# A nanobody against a DUF2141 domain-containing protein

The target was a DUF2141 domain-containing protein from Novosphingobium, possibly a single domain of it: MHRLAALLLTPLLLGAASPGKPVVVAVSGIGAAKGIVHVDICPAKQFTREDCPWAAEAVAHAGTTTVTVPDVPPGRYAAQAYWDANGNGKADRNFIGMPLELVGFSNDVQVKLSRPKFAAAAFDHGTAPTRITFAVRKIP

The starting nanobody, numbered sequentially rather than by an antibody scheme, was: QVQLVESGGGLVRTGGSLRLSCAASGSIGSNNLMKWYRQAPGLQREWIATILSNGDVAYASSVEGRFTGSRENEETVYLYLNNLEPEDTAVYYCEVVLLNRRVSYWGQGTQVTVSS

The two are predicted to dock like this:
Amino acid sequence: MHRLAALLLTPLLLGAASPGKPVVVAVSGIGAAKGIVHVDICPAKQFTREDCPWAAEAVAHAGTTTVTVPDVPPGRYAAQAYWDANGNGKADRNFIGMPLELVGFSNDVQVKLSRPKFAAAAFDHGTAPTRITFAVRKIP
Amino acid sequence: QVQLVESGGGLVRTGGSLRLSCAASGSIGSNNLMKWYRQAPGLQREWIATILSNGDVAYASSVEGRFTGSRENEETVYLYLNNLEPEDTAVYYCEVVLLNRRVSYWGQGTQVTVSS
């Protein structure tokens, strides 16, 4: 009596990535209707770097400029923003690697002598649009 | 790999107008911005306008009121140059920034020459 052991091949399910939802960022501290406001949405490893995976820009409006960063998957992030008033798309950096332009971070974390900490700036983004507000300000 | 082509440059008299075009090869997606620069002989490259994905435009102070940017679609933008002066003589460059991929590409430039 031969017993054939049936090998059950479990199919590998290729999971579809969940569609991302926007992170809507109200950036305050914009001194004039000139230039561009840039926002990055950053995981912990990329926070304060130039390689954050999600970004958007908006034409600057005096006071508050809203920047909508599309298609951000659920996760824990920090946001960083700068106001590029002359529109050149580049920022000189200070001794800690931060732009010399007006900059801001989620939860209004302020820069002193070191890079802002991810944990202080972090927010959760789920399956619905997230709305956050913070100011740009000059780095000391 | 994206290729940008600028066109529409040429020789024009003072006070004249030109329309520059910048077109990307193939589909580049909607989350992009296209920037215009110029470089006059002996000078550094100067940013002049940024055209966002929604068609909003930011201008450098040096050209505001005389130059107008517009977006036709995800791959194509224009720059209208009006009331041209000899000081506007430069090679005009387009840059596309693909925000989702964190890369940019440059065109080869189109010459604008404004005669007195």

Every structure and every change in binding described here was predicted by computation, and none was confirmed by measurement.

## The CDR loops and the target strand around A55

Trial 1 made two swaps, V57->Y and L99->I, in the starting nanobody, which served as the first reference. V57 in CDR2 had only grazed target V59, while L99 in CDR3 had rested on target A55. Predicted affinity fell far below that of the reference. The variant could not be placed reliably on the target, so there were no contacts to explain the loss, and both swaps were dropped.

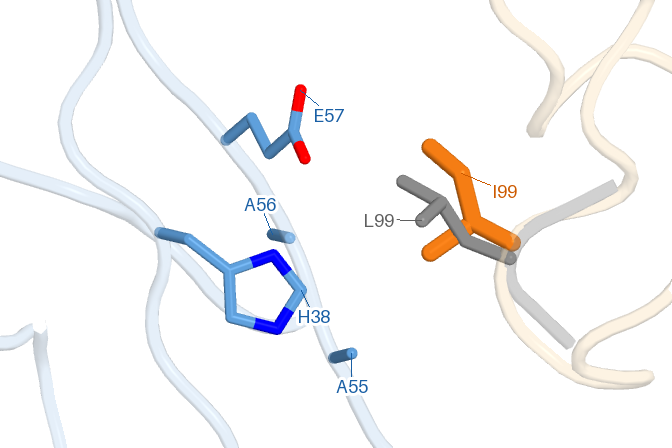
L99->I is shown near target H38, A55, A56 and E57, with the old side chain gray, the new one orange and the target's residues blue. Dashes in these pictures mark polar contacts in a single prediction; only those that persist from model to model count as bonds in the text.

Trial 2 combined N31->W and T50->V. N31 in CDR1 had hydrogen-bonded to the backbone of target A55, and T50 in CDR2 had lain against target I36. Taken together, the swaps were predicted to disfavor binding strongly, and no dependable complex emerged. Both replaced a small polar side chain with a more hydrophobic one, so lost hydrogen bonding may have mattered, as may the bulk of tryptophan.

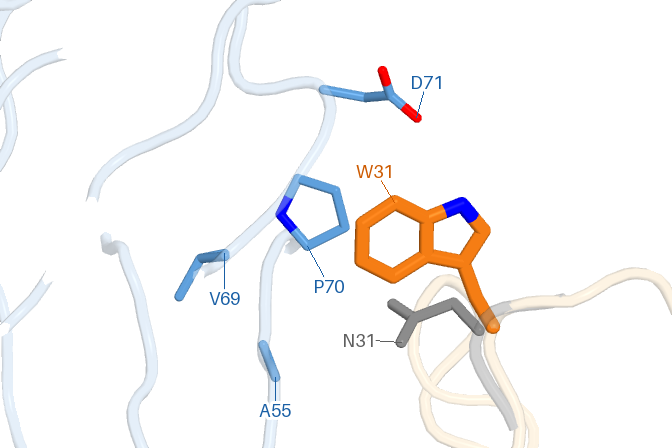
N31->W is shown near target A55, V69, P70 and D71, with the variant laid onto the reference's pose.

Trial 3 paired L99->F with R102->G. L99 had touched target A55, while R102 had formed a salt bridge with target D40 and hydrogen bonds to the backbone of target E50 and C52. In the model, the pair likely disfavored complex formation by a wide margin. The binding geometry was uncertain, but glycine has no side chain to make arginine's contacts, which could account for part of the loss.

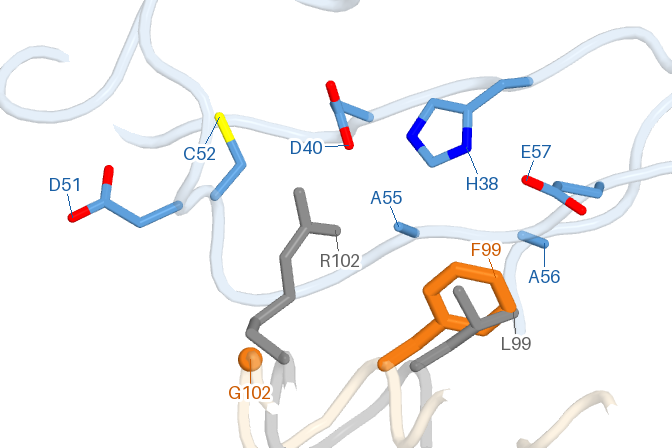
L99->F and R102->G are shown with target residues including D40, C52 and A55.

Trial 4 introduced L52->F, L99->K, N100->Q and R102->L. L52 had lain across target E57, A58 and V59, and N100 had brushed target P53. L99 and R102 had met target A55 and D40, respectively. The computed verdict was greatly reduced binding. Without a trustworthy pose, the cost of losing the charge at position 102 could not be separated from the other changes.

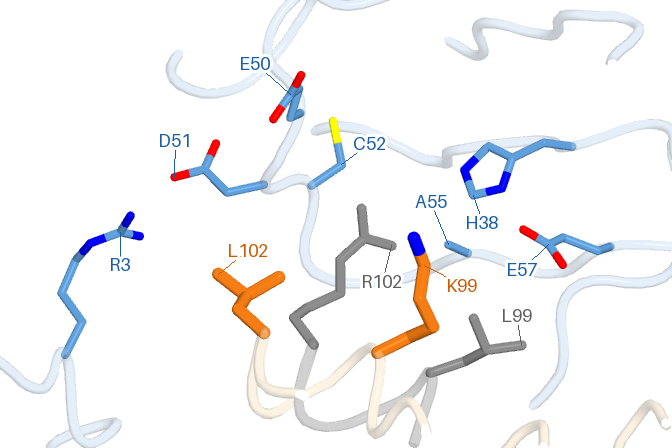
R102->L and L99->K are shown with target residues including E50, C52, A55 and E57.

Trial 5 made N31->G, L33->G, D56->T and L99->E. All four old residues had met one target strand: N31 and L99 at target A55, L33 at target E57, and D56 at target V59. Binding-wise, the variant was predicted to be severely impaired, and it found no convincing position. The glycines removed side chains from the interface, and E99 may have been repelled by target E57. The starting design remained the reference.

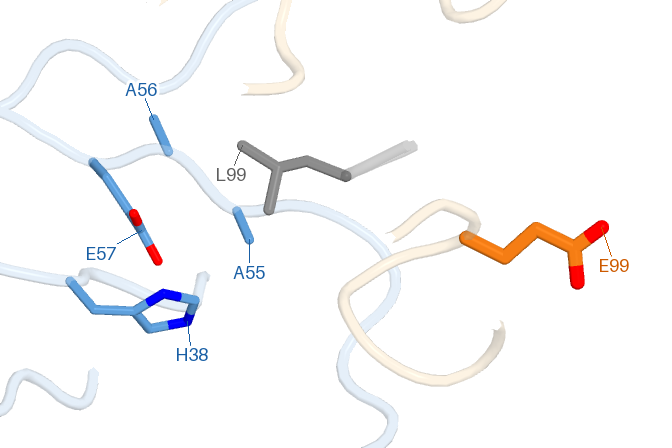
L99->E is shown near target H38, A55, A56 and E57, with the variant laid onto the reference's pose.

## CDR3 beside target D40 and P53

Trial 6 made the single swap R102->K, at the residue that had engaged target D40 and the backbone of target E50 and C52. Predicted affinity stood above that of the reference, and the variant took its place. Lysine kept the salt bridge but made neither backbone hydrogen bond in this model. Its smaller charged group may have suited this acidic patch, although the contacts alone did not explain the gain.

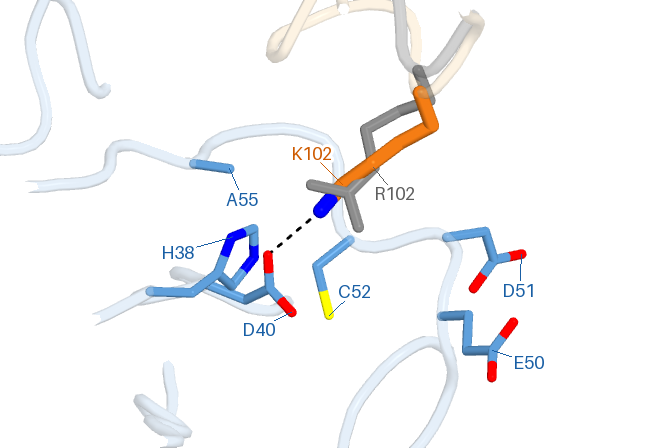
R102->K is shown with target H38, D40, E50, D51, C52 and A55.

Trial 7 combined L52->I, D56->H, N100->I and K102->S. L52 had covered target E57 through V59, and K102 had paired with target D40. D56 had only skimmed target V59, as N100 had target P53 and A55. Taken as a set, the swaps appeared in the prediction to disfavor binding heavily. No reliable arrangement was found. Serine could not have kept the salt bridge, but any of the other swaps may also have contributed.

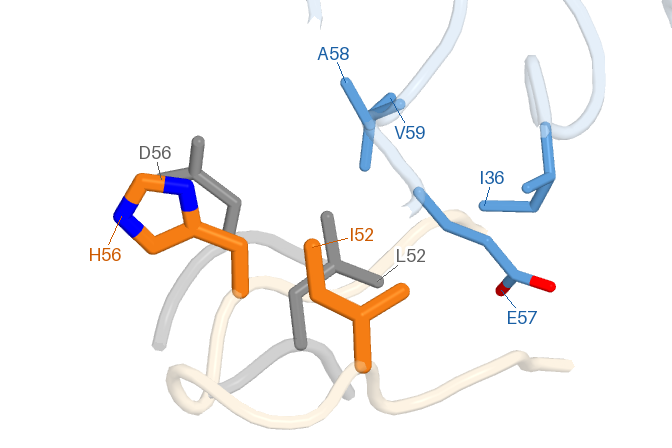
L52->I and D56->H are shown with target I36, E57, A58 and V59.

Trial 8 tested N100->Y alone, where asparagine had made glancing contact with target P53 and A55. By the calculation, the swap likely disfavored complex formation, and it was not kept. Y100 settled against target P53 and K102 gained contact with target D51, but L99 lost a contact it had made with target A56 in the reference. Fitting the ring may have shifted the rest of the loop, so an added contact was no guarantee of a net gain.

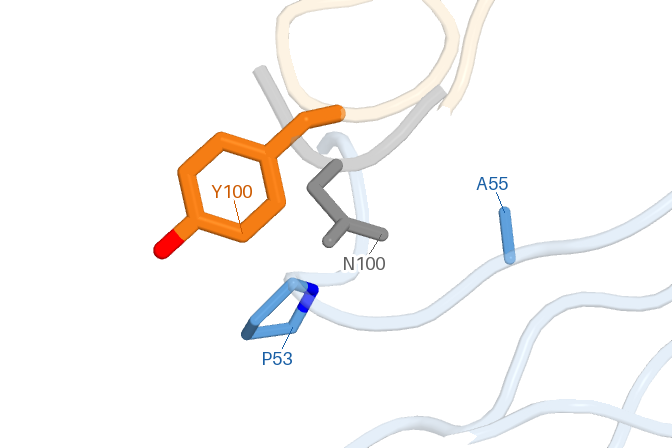
N100->Y is shown with target P53 and A55.

## CDR2 at target I36, and the CDR3 tip

Trial 9 paired A58->V in CDR2 with N100->Y. The binder's A58 had touched target I36, and N100 had lightly met target P53 and A55. The predicted verdict was greatly improved binding, and this variant became the reference.

V58 reached both target G35 and I36, and Y100 lay against target P53 and W54. R101 gained packing and a backbone-to-backbone hydrogen bond with target P53, and N31 reached target P70, although L99 again lost target A56. Only the valine distinguished this variant from trial 8, so it accounted for the difference, at least with Y100 present. Its two extra methyl groups probably filled space beside target I36 and may have helped seat the whole binder.

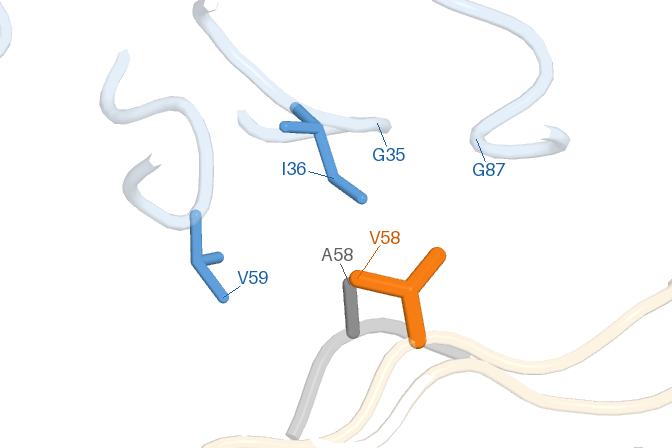
A58->V is shown with target G35, I36, V59 and G87.

Trial 10 made T50->L and E95->L. T50 had just reached target G87, and E95 had made no consistent contact with the target. Computed affinity dropped far below that of the reference, with no well-defined complex. Leucine may have fitted poorly at position 50, or E95 may have mattered to the nanobody's own structure.

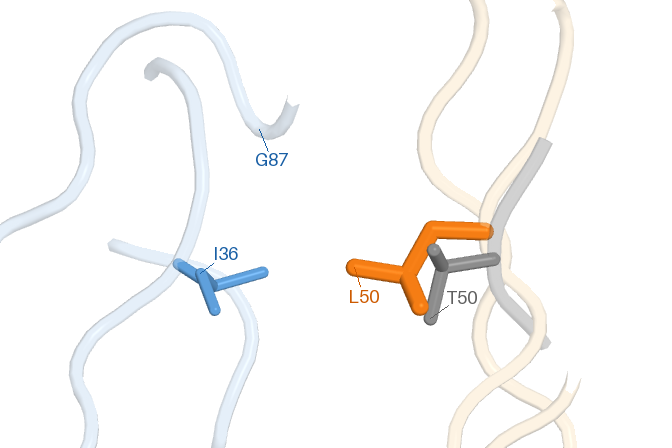
T50->L is shown with target I36 and G87.

Trial 11 combined Y100->I and S104->K. Y100 had leaned on target P53 and W54, whereas S104 had no regular partner on the target. Taken together, the swaps were predicted to disfavor binding markedly. I100 only grazed those two residues, and K104 made no lasting contact. Poorer packing by the branched isoleucine was a possible cause, but an indirect effect of the added charge could not be excluded.

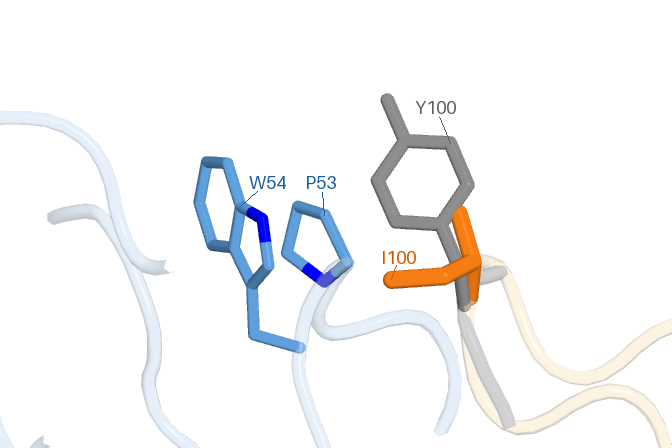
Y100->I is shown with target P53 and W54.

Trial 12 introduced T50->N, E95->F, L99->F and Y100->F. T50 had brushed target G87, and E95 had lacked a steady partner. L99 had sat on target A55, and Y100 on target P53 and W54. According to the model, the set likely disfavored complex formation to a large degree. Its placement was too uncertain to give a reason, though it altered positions 50 and 95, as trial 10 had, and shared F99 with trial 3.

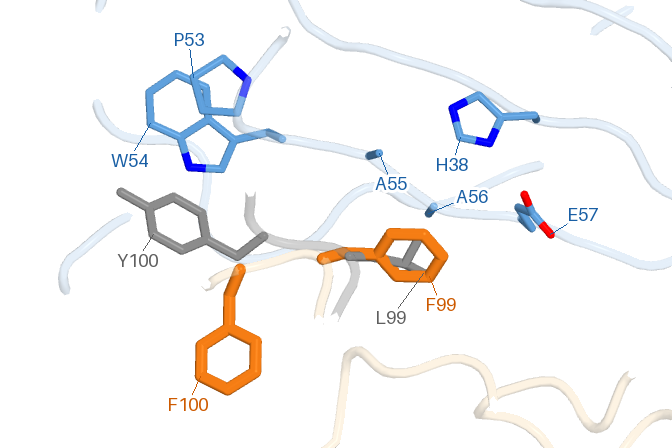
L99->F and Y100->F are shown near target P53, W54, A55 and A56, with the variant laid onto the reference's pose.

Trial 13 made V57->T, L99->S, Y100->S and K102->R. V57 had no stable contact, while L99 and Y100 had together covered target P53, W54 and A55. K102 had bonded to target D40 and the backbone of target E50. The computed verdict was essentially unchanged binding, and the reference stayed.

Both serines touched the target only lightly, and R102 lay against target D51 without the salt bridge. R101 gave up target P53 and formed a salt bridge with target E57, which may have offset the losses. In this combination, neither the large side chains at 99 and 100 nor the bridge to target D40 seemed indispensable.

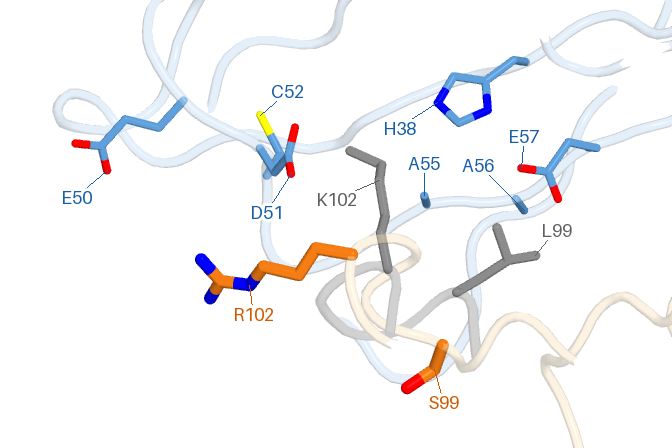
K102->R and L99->S are shown with target residues including E50, D51, A55 and E57.

Trial 14 combined T50->S, V58->H, R101->L and K102->R. T50 had skimmed target G87, and V58 had nestled against target G35 and I36. R101 had held target P53, and K102 had engaged target D40 and E50. For binding, the variant was expected to be badly impaired, and it had no credible pose. Histidine may have suited valine's nonpolar site poorly, and L101 could not have made the alternative salt bridge of trial 13.

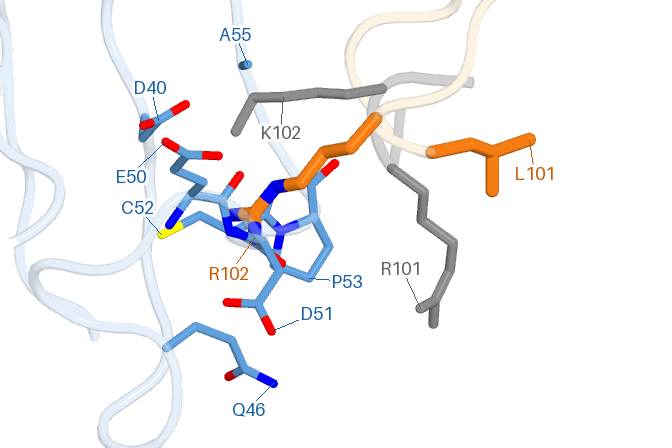
K102->R and R101->L are shown near target D40, E50, D51 and P53, with the variant laid onto the reference's pose.

## CDR1 facing target E57 and N88

Trial 15 introduced L33->R, K35->Q, N54->S and V103->E. L33 had rested against target E57, and K35 had faintly touched target N88 and G89. N54 and V103 had made no persistent contact. Predicted affinity rose above that of the reference, and all four swaps were carried forward.

R33 kept the packing on target E57 and added a salt bridge to it, while Q35 hydrogen-bonded to the backbone of target N88. T50 gained a hydrogen bond to the backbone of target G87, L99 regained target A56, and L52 traded target E57 for I36. Arginine plausibly helped, since its long stem can pack while its tip pairs with a carboxylate, but no variant isolated it.

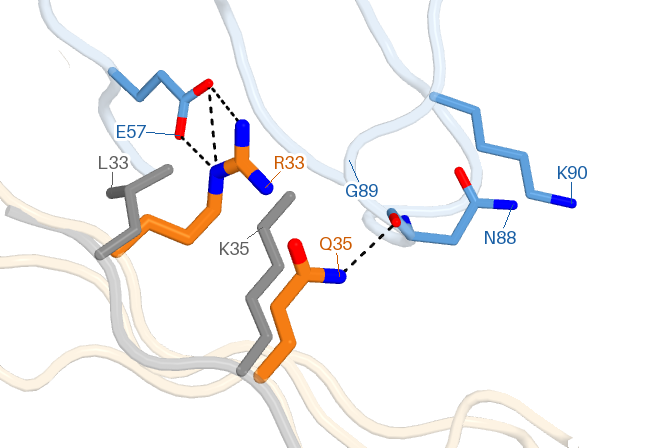
L33->R and K35->Q are shown with target E57, N88, G89 and K90.

Trial 16 made R33->L, Q35->K, L99->S and K102->R. R33 had paired with target E57, and Q35 with the backbone of target N88. L99 had spanned target A55 through E57, and K102 had engaged target D40, E50 and C52. Taken together, the swaps were computed to disfavor binding sharply, and none was kept.

L33 still touched target E57 but lacked the salt bridge, and K35 kept the bond to target N88. S99 hydrogen-bonded to the backbone of target A55, and R102 bridged target D40 and E57. Some packing was gained elsewhere, but L52 lost target V59, Y100 lost target W54, and R101 lost its hydrogen bond to target P53. Because S99 and R102 had been tolerated in trial 13, their effect may have depended on their neighbors, or the CDR1 reversions may have carried the cost.

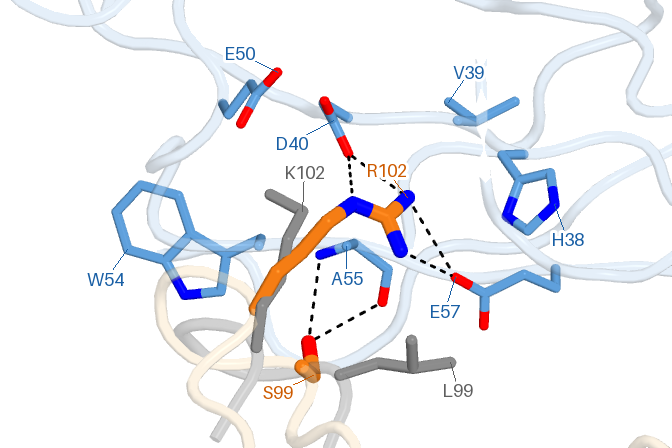
K102->R and L99->S are shown with target residues including D40, W54, A55 and E57.

## The interface as a whole

The best design was that of trial 15, predicted to bind far better than the start. It carried L33->R, K35->Q, N54->S, A58->V, N100->Y, R102->K and V103->E.

Its sequence was: QVQLVESGGGLVRTGGSLRLSCAASGSIGSNNRMQWYRQAPGLQREWIATILSSGDVVYASSVEGRFTGSRENEETVYLYLNNLEPEDTAVYYCEVVLLYRKESYWGQGTQVTVSS

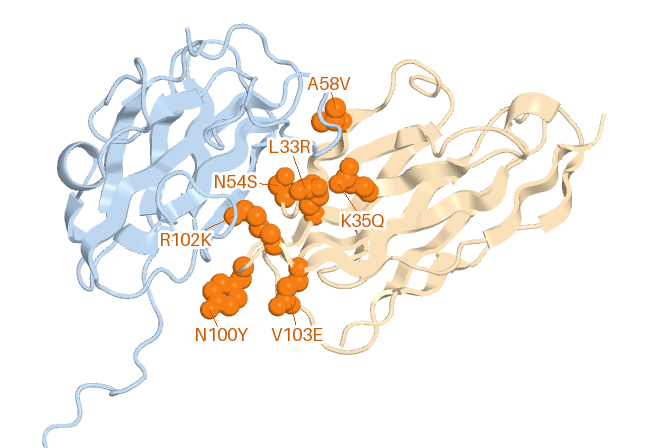
The final complex is shown with the target pale blue, the binder pale orange and the side chains that differ from the start as orange spheres.

The predictions favored a binder that covered the target strand from W54 to V59, and nearby target I36, with mostly nonpolar side chains. Valine at binder position 58 had the clearest support. L52 and L99 extended this packing, and Y100 covered target P53 and W54, although tyrosine was unfavorable when introduced without V58.

Around that surface, the predictions favored positive side chains facing the target's acids: lysine rather than arginine at 102 for target D40 and, less certainly, arginine at 33 for target E57. The polar N31, Q35 and T50 hydrogen-bonded to the target's backbone, as did the main chain of R101, while framework W47 rested on target G87 and N88. S54 and E103 had no demonstrated role.

The predictions argued against removing the positive charge at 102, replacing T50, L52 or N31, putting hydrophobic residues at 95, or placing an aromatic or charged residue at 99. Each of those changes was tried only alongside others, so the warnings apply most firmly to the combinations tested.